The binder covers a surface of the MmcQ/YjbR family DNA-binding protein from Paracoccaceae that is built from strands and loops. Here methionine, leucine, valine and tryptophan side chains lie among lysines, arginines and exposed backbone groups.

Target sequence: MTDPEELYERLATAFLARPRVSKGKMLASEALRIDGKSFAYLSEAGLVLKLPEPMAAGLVDEMRATPLEVGKRVMREWVVIPAADRDHWESLMSDAMDFVGERRKS

Starting design, a 91-residue minibinder: SNLPVTIRIEFASGSILDVEIDSDKNARVTYRSKVTVEVDGDNITISADDIPPVTIILDDDDVFVEIGNKLFSRGEVTDKVNGKTVTVEVQ

This is the structural model for those sequences.
């Protein structure tokens, strides 16, 4: 059973090898970014990801994630995937990267 | 949209940092001494000698403010950063 921090570091290294992927600050942590926009970072509660709201809500409904909370606000597109579900981290990180990387900001 | 936004931070010293970001992402910073403003994608970091760096994070419809290891969102919150009181208002 791979340690969650060790697993994240290996996954992050693999994602950083891709074009457009970099590291940066997000939420008091170093996050992975696609085109300069944060999509993943590791917290003590688990892997934090930005996902499309329907997917995020689905994971929460299935009790596989919790919404990220900042102050008194509950985020709709940010979720925490606990270490118990780390077998799914790589695929969900890829989903987050694709979601954020395809999003346009007006 | 998360812009325009007005951010006011009162530090334990009584110093006040005011930041206004308009709809075109132009930042206007008011502080009692010289500041450095760094832009990295949707992150705007404001530094001065007597305060911890302040990072404003623009994330779609949301605005976050990071100071030290603390994160703030819309509204007014008083918390401690490195043992010193900080009041952050994001409007």
């Amino acid at each position: 059973m791979t340690d969650p921090e060790e697993l994240y570091e290996r996954l992050a290294t693999a994602f950083l090898a891709r074009p457009r992927v970099s590291k940066g600050k997000m939420l008091a942590s170093e996050a992975l970014r696609i085109d300069g926009k944060s999509f993943a970072y590791l917290s003590e509660a688990g892997l934090v990801l930005k996902l499309p709201e329907p997917m995020a809500a689905g994971l929460v409904d299935e009790m596989r994630a919790t919404p990220l909370e900042v102050g008194k606000r509950v985020m709709r597109e940010w979720v925490v995937i606990p270490a118990a579900d780390r077998d799914h981290w790589e695929s969900l990180m890829s989903d987050a990267m694709d979601f954020v990387g395809e999003r346009r900001k007006s | 949209s998360n812009l325009p936004v007005t951010i006011r931070i009162e530090f334990a010293s009584g110093s006040i940092l005011d930041v206004e970001i308009d709809s075109d992402k132009n930042a206007r910073v008011t502080y009692r001494s010289k500041v450095t403003v760094e832009v990295d994608g949707d992150n705007i970091t404001i530094s001065a000698d007597d305060i911890p760096p302040v990072t404003i994070i623009l994330d779609d419809d949301d605005v976050f403010v990071e100071i030290g290891n603390k994160l703030f969102s819309r509204g007014e919150v008083t918390d401690k950063v490195n043992g010193k009181t900080v009041t952050v208002e994001v409007q």

Nothing here is measured in the lab: all structures and effects on binding are computed predictions. Each design is compared with the template, the best design up to that point.

## Design 1: Asp60Leu and Glu66His

Binder Asp60, in a loop, forms a salt bridge with target Lys50 but lies near the like-charged Glu77. Binder Glu66, on strand 7, touches target Leu27 and hydrogen-bonds to the Ala28 backbone. The paired substitutions Asp60Leu and Glu66His leave predicted binding about as it is. The variant cannot be placed reliably on the target, so contacts offer no explanation. The starting design remains the template.

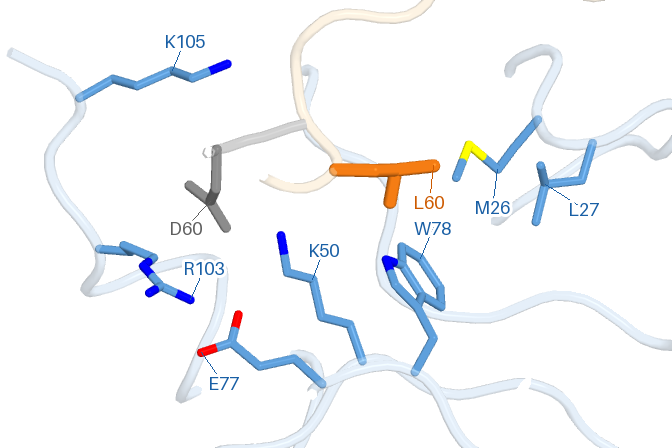
Asp60Leu overlaid on the template's pose near target Lys50 and Glu77, with the old side chain gray, the new one orange and target residues blue. These views use one predicted model apiece and draw its polar contacts as dashes; a bond that most other predictions lack is treated as absent in the text.

## Design 2: Ile57Ala

On binder strand 6, Ile57 only grazes target Met26. Under Ile57Ala, the interface is predicted to become much stronger. The binder shifts, and Ala57 settles against target Met26 and Leu27, while binder Asp40 gains a hydrogen bond to the target's Lys25 backbone. The bulkier isoleucine probably prevents this closer seating. This design becomes the template.

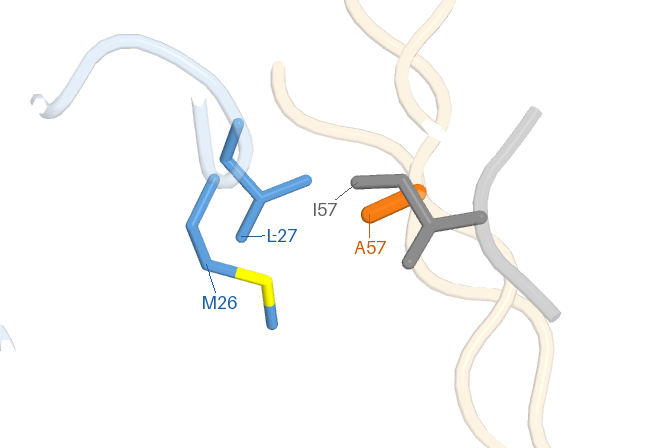
Ile57Ala beside target Met26 and Leu27.

## Design 3: Asn43Glu and Thr55Ala

Binder Asn43, on strand 5, lies against target Lys25, Met26 and Leu27 and hydrogen-bonds to the Leu27 backbone. Binder Thr55, on strand 6, also touches that leucine. When it comes to Asn43Glu with Thr55Ala, predicted binding gets worse. Ala55 still meets the leucine, whereas Glu43 keeps the hydrogen bond but loses its packing there. Either substitution could be responsible, and neither is kept.

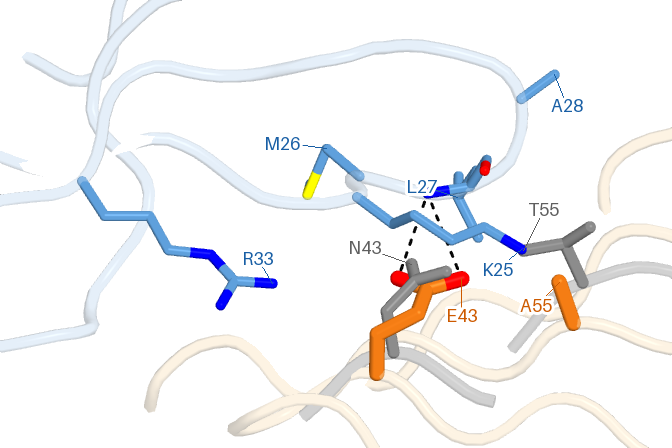
Asn43Glu and Thr55Ala near target Lys25, Met26 and Leu27.

## Design 4: Phe64Met and Glu66Gln

Binder Phe64 contacts target Met26, Leu27, Val70, Met75 and Trp78, while binder Glu66 meets Leu27 and the Ala28 backbone. The strand 7 substitutions Phe64Met and Glu66Gln strengthen predicted binding. Met64 retains the hydrophobic partners except Met75, and Gln66 keeps its predecessor's contacts while adding packing against Ala28. A flexible side chain and a neutral amide may fit this patch better, though their contributions cannot be separated. Both enter the template.

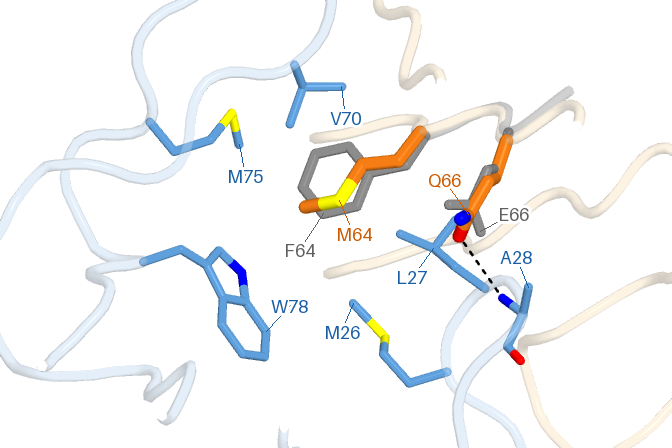
Phe64Met and Glu66Gln with target Met26, Leu27, Ala28, Val70, Met75 and Trp78.

## Design 5: Asp40Lys

Binder Asp40, on strand 4, holds target Arg33 through a salt bridge and a hydrogen bond from its own backbone. It also rests on target Lys25 and hydrogen-bonds to that residue's backbone. Under Asp40Lys, the interface is expected to become much weaker. No dependable pose emerges, but repulsion between the new lysine and these basic residues is a plausible cause. Asp40 stays.

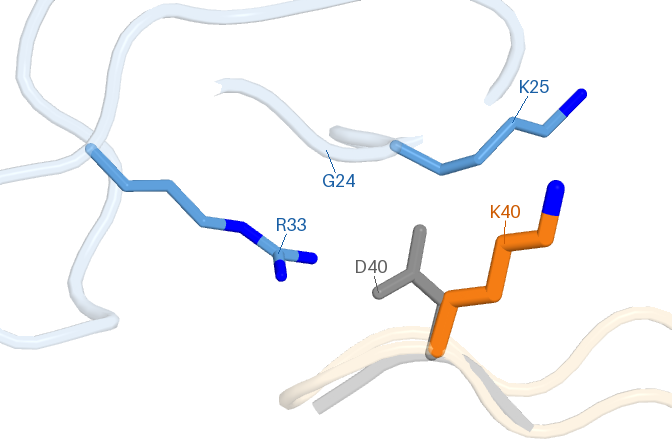
Asp40Lys overlaid on the template's pose near target Gly24, Lys25 and Arg33.

## Design 6: Asn43Tyr

Binder Asn43 now touches target Lys25 and Met26 and bonds to the Leu27 backbone. With Asn43Tyr, predicted binding gets much worse, and the template stands. The variant's placement is uncertain, though an aromatic ring may simply be too large so near the target backbone.

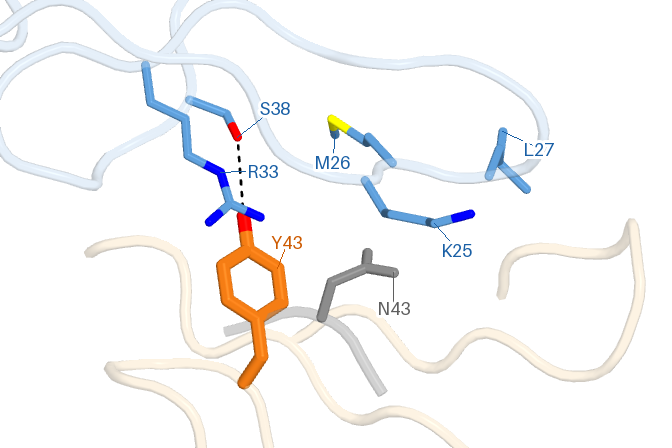
Asn43Tyr with target Lys25, Met26, Leu27, Arg33 and Ser38.

## Design 7: Asn43Glu

Glutamate again replaces binder Asn43, this time alone, along target Lys25 to Leu27. The single substitution Asn43Glu greatly weakens predicted binding. Glu43 keeps the same partners, but binder Asp40 loses its packing on target Lys25, and binder Asp60 its salt bridge to target Lys50. The longer, charged side chain may disturb the wider fit. It is not retained.

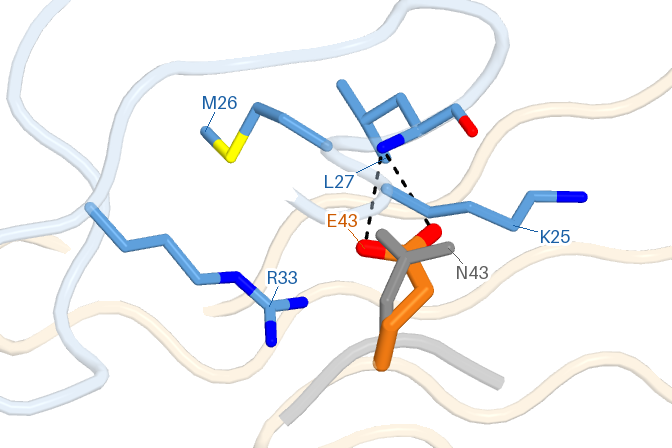
Asn43Glu with target Lys25, Met26, Leu27 and Arg33.

## Design 8: Asp40Glu and Met64Tyr

Binder Asp40 engages target Lys25 and Arg33, and binder Met64 sits among target Met26, Leu27, Val70 and Trp78. Under Asp40Glu and Met64Tyr, the modelled interface becomes much weaker. There is no trustworthy pose from which to read contacts. Both side chains grow, so crowding at either site is possible. The template is unchanged.

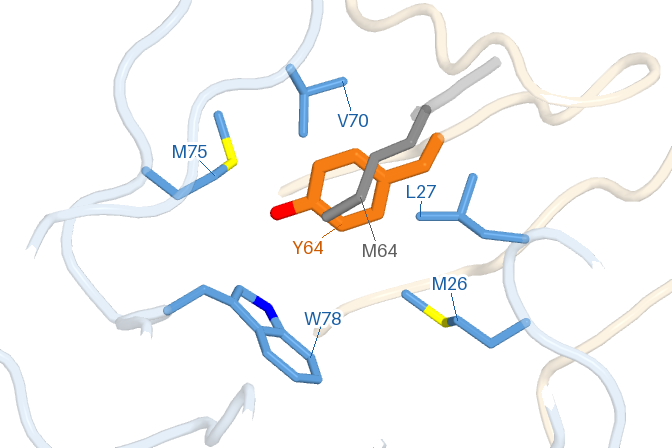
Met64Tyr among target Met26, Leu27, Val70, Met75 and Trp78.

## Design 9: Asp59Ala

Binder Asp59, on strand 6, forms a salt bridge with target Lys50 and both touches and hydrogen-bonds to Trp78. As for Asp59Ala, predicted binding gets much worse. Alanine makes no lasting contact with the target, and target Lys37 trades its salt bridge with binder Asp42 for one with Asp60. The carboxylate at position 59 appears to be an anchor, and it stays.

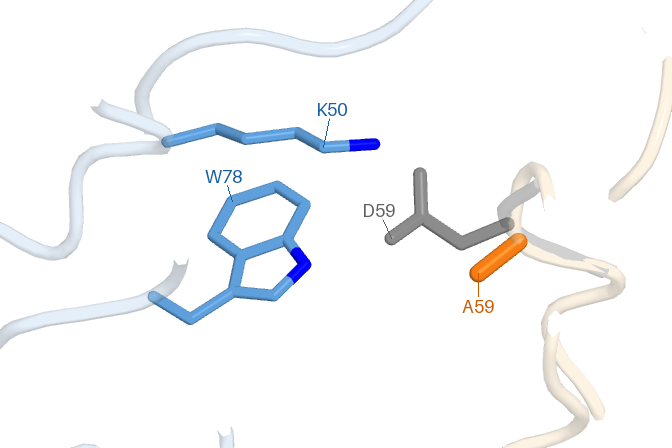
Asp59Ala beside target Lys50 and Trp78.

## Design 10: Asn43Thr and Val77Met

Binder Asn43 bonds to the target's Leu27 backbone, while binder Val77, on strand 9, leans on target Lys72. The combined substitutions Asn43Thr and Val77Met weaken predicted binding. Thr43 bonds to the target's Lys25 backbone instead, Met77 moves onto target Gly71, and binder Met64 loses target Trp78. The missing Leu27 bond may matter, but neither substitution is isolated. Both are dropped.

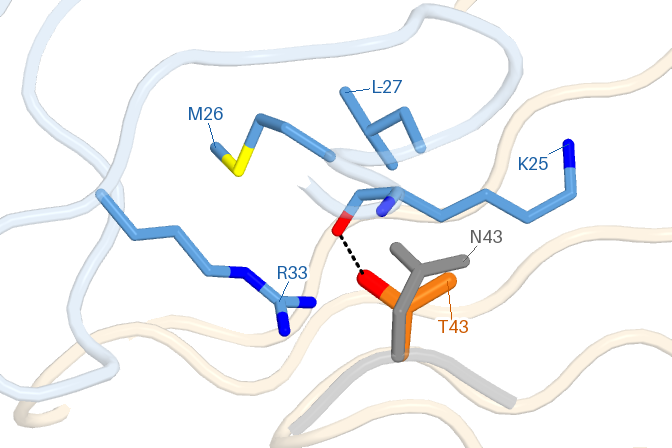
Asn43Thr with target Lys25, Met26, Leu27 and Arg33.

## Design 11: Asp40Gln and Gly41Trp

Binder Asp40 pairs with target Arg33, which the binder's loop residue Gly41 scarcely reaches. Under Asp40Gln and Gly41Trp, the interface is predicted to become much weaker. Gln40 preserves the hydrogen bonds but loses the salt bridge and the packing on target Lys25. Trp41 spreads over target Arg33, Asp35 and Gly36. That added contact may not repay the lost charge, or the loop may need glycine's flexibility. Neither is kept.

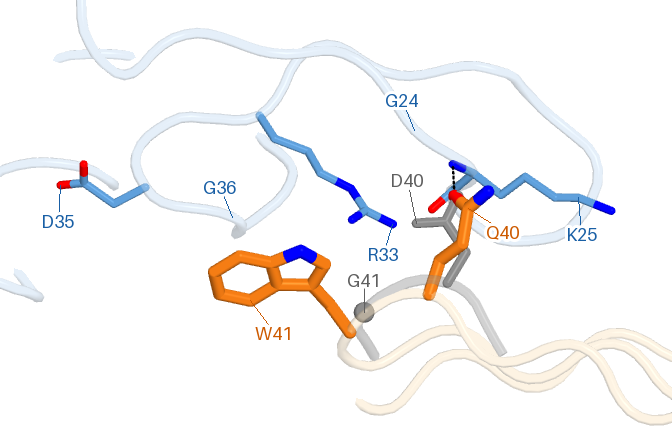
Asp40Gln and Gly41Trp near target Lys25, Arg33, Asp35 and Gly36.

## Design 12: Asp40Trp and Phe72Gln

Binder Asp40 spans target Lys25 and Arg33, and binder Phe72, on strand 8, brushes target Val70 and Gly71. When it comes to Asp40Trp with Phe72Gln, predicted binding gets much worse. Trp40 lies against target Gly24 and Lys25, without the Arg33 salt bridge or the Lys25 hydrogen bond. Gln72 remains peripheral, which suggests position 40 as the cause without proving it. The template stands.

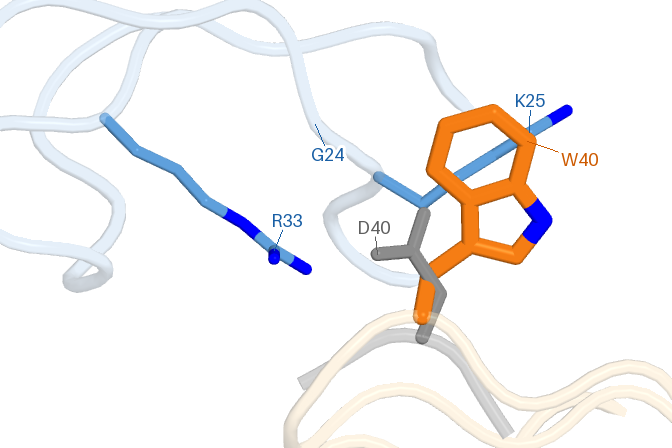
Asp40Trp with target Gly24, Lys25 and Arg33.

## Design 13: Thr55Tyr

Binder Thr55 contacts only Leu27 on the target. The strand 6 substitution Thr55Tyr strengthens predicted binding. Tyrosine reaches across target Lys25, Leu27 and Ala28, and binder Asn43 gains a hydrogen bond to the Lys25 backbone. The broad ring probably covers surface that threonine cannot reach. Tyr55 joins the template.

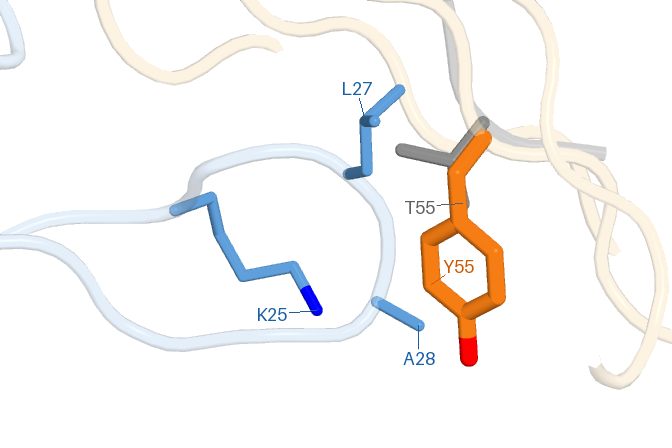
Thr55Tyr beside target Lys25, Leu27 and Ala28.

## Design 14: Asn43Leu and Thr78Val

Binder Asn43 now bonds to the target backbone at Lys25 and Leu27, whereas binder Thr78, on strand 9, has no persistent target contact. Under Asn43Leu and Thr78Val, the computed interface becomes much weaker. Leu43 touches both target residues without those bonds, binder Asp40 and Tyr55 lose hold of target Lys25, and Val78 stays clear. Losing the amide is the likelier cause, since leucine is similar in size but nonpolar. Neither is carried forward.

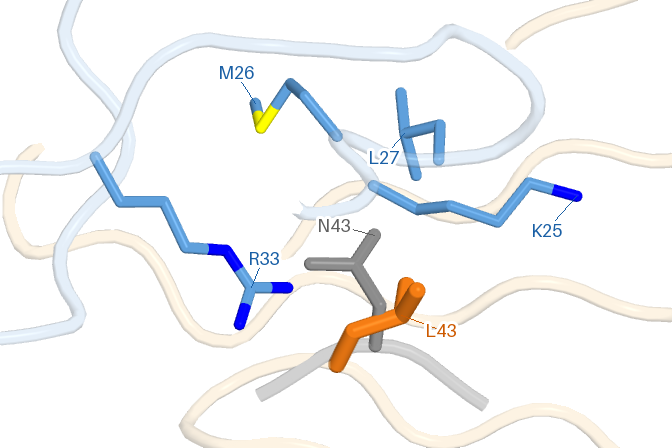
Asn43Leu with target Lys25, Met26, Leu27 and Arg33.

## Design 15: Asp40Glu and Tyr55Ile

Binder Asp40 holds target Lys25 and Arg33, and binder Tyr55 covers target Lys25, Leu27 and Ala28. With Asp40Glu and Tyr55Ile, predicted binding gets much worse. Glu40 keeps the salt bridge, yet neither new residue packs against target Lys25, and binder Asn43 loses its bond there. Preserving charge seems insufficient when the surrounding fit loosens. The template is unchanged.

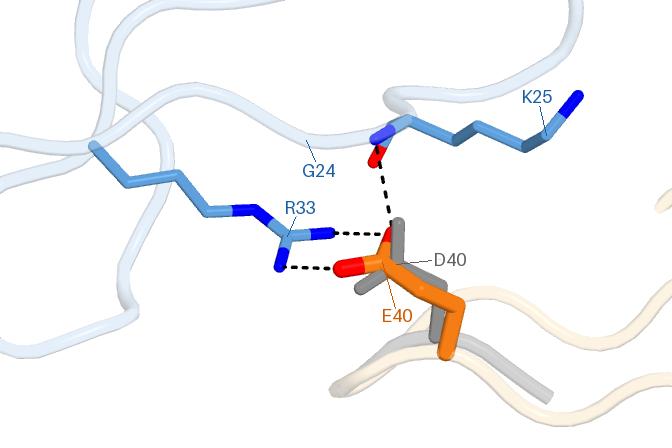
Asp40Glu with target Gly24, Lys25 and Arg33.

## Design 16: Gly41Ser and Gln66Met

Binder Gly41 skims target Arg33, while binder Gln66 touches target Leu27 and bonds to the Ala28 backbone. The loop and strand substitutions Gly41Ser and Gln66Met weaken predicted binding. Ser41 makes only marginal contact, and Met66 rests on Leu27 and Ala28 without the hydrogen bond. Binder Met64 also loses target Met26. The missing bond may explain the decline, although serine could contribute. Both are dropped.

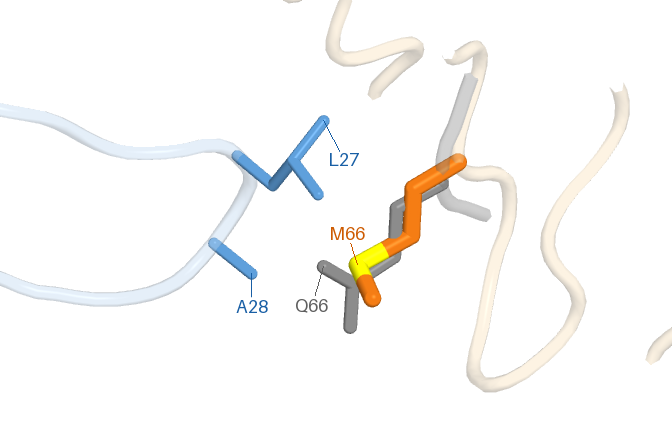
Gln66Met beside target Leu27 and Ala28.

## Design 17: Ile56Val and Val77Tyr

Binder Ile56, on strand 6, hardly reaches target Leu27, and binder Val77 rests against target Lys72. Under Ile56Val and Val77Tyr, the interface is predicted to become stronger. Val56 stays marginal, while Tyr77 lies across target Gly71 and Lys72 and hydrogen-bonds to the Lys72 backbone. The backbone of binder Glu76 also gains a bond to that lysine. A fuller grip on this loop is the likely reason, though the substitutions are not tested apart. Both are kept.

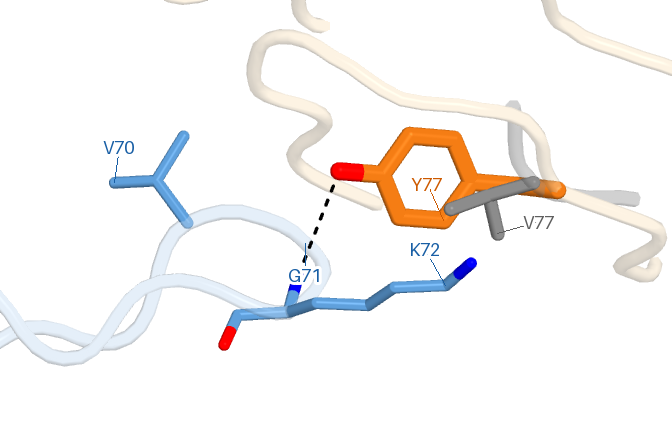
Val77Tyr beside target Val70, Gly71 and Lys72.

## The final design and the target's preferences

Design 17 is the best overall, with predicted binding far better than that of the starting design. It carries Thr55Tyr, Ile56Val, Ile57Ala, Phe64Met, Glu66Gln and Val77Tyr, and its interface is modelled with confidence.

Final sequence: SNLPVTIRIEFASGSILDVEIDSDKNARVTYRSKVTVEVDGDNITISADDIPPVYVALDDDDVMVQIGNKLFSRGEYTDKVNGKTVTVEVQ

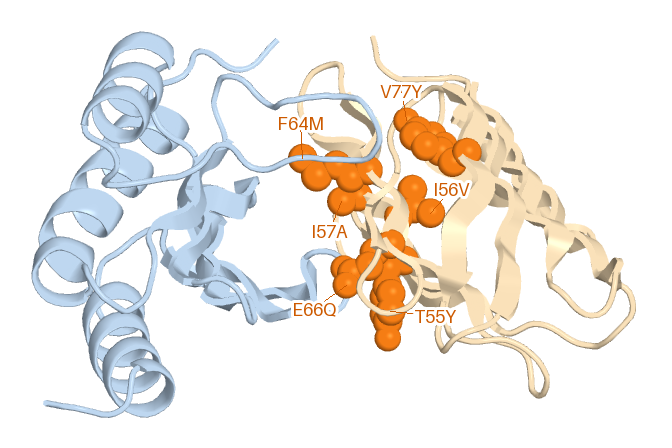
The whole final complex, with the target pale blue, the binder pale orange and side chains that differ from the start as orange spheres.

The predictions favor a closely fitted hydrophobic center over target Met26, Leu27, Val70 and Trp78, with a small residue at binder position 57 and methionine at 64, the latter tested together with Gln66. Tyrosine suits position 55, over target Lys25 to Ala28, and probably also 77, against the target's Gly71 and Lys72 loop.

Around this center, they favor binder amides that bond to the target backbone, Asn43 and Gln66, and short acids facing positive charges: binder Asp40 at target Arg33, and binder Asp59 at target Lys50 and Trp78. They argue against isoleucine's bulk at 57, removing or reversing those acidic charges, and replacing Asn43, where every alternative tried, alone or in a pair, lowers predicted binding.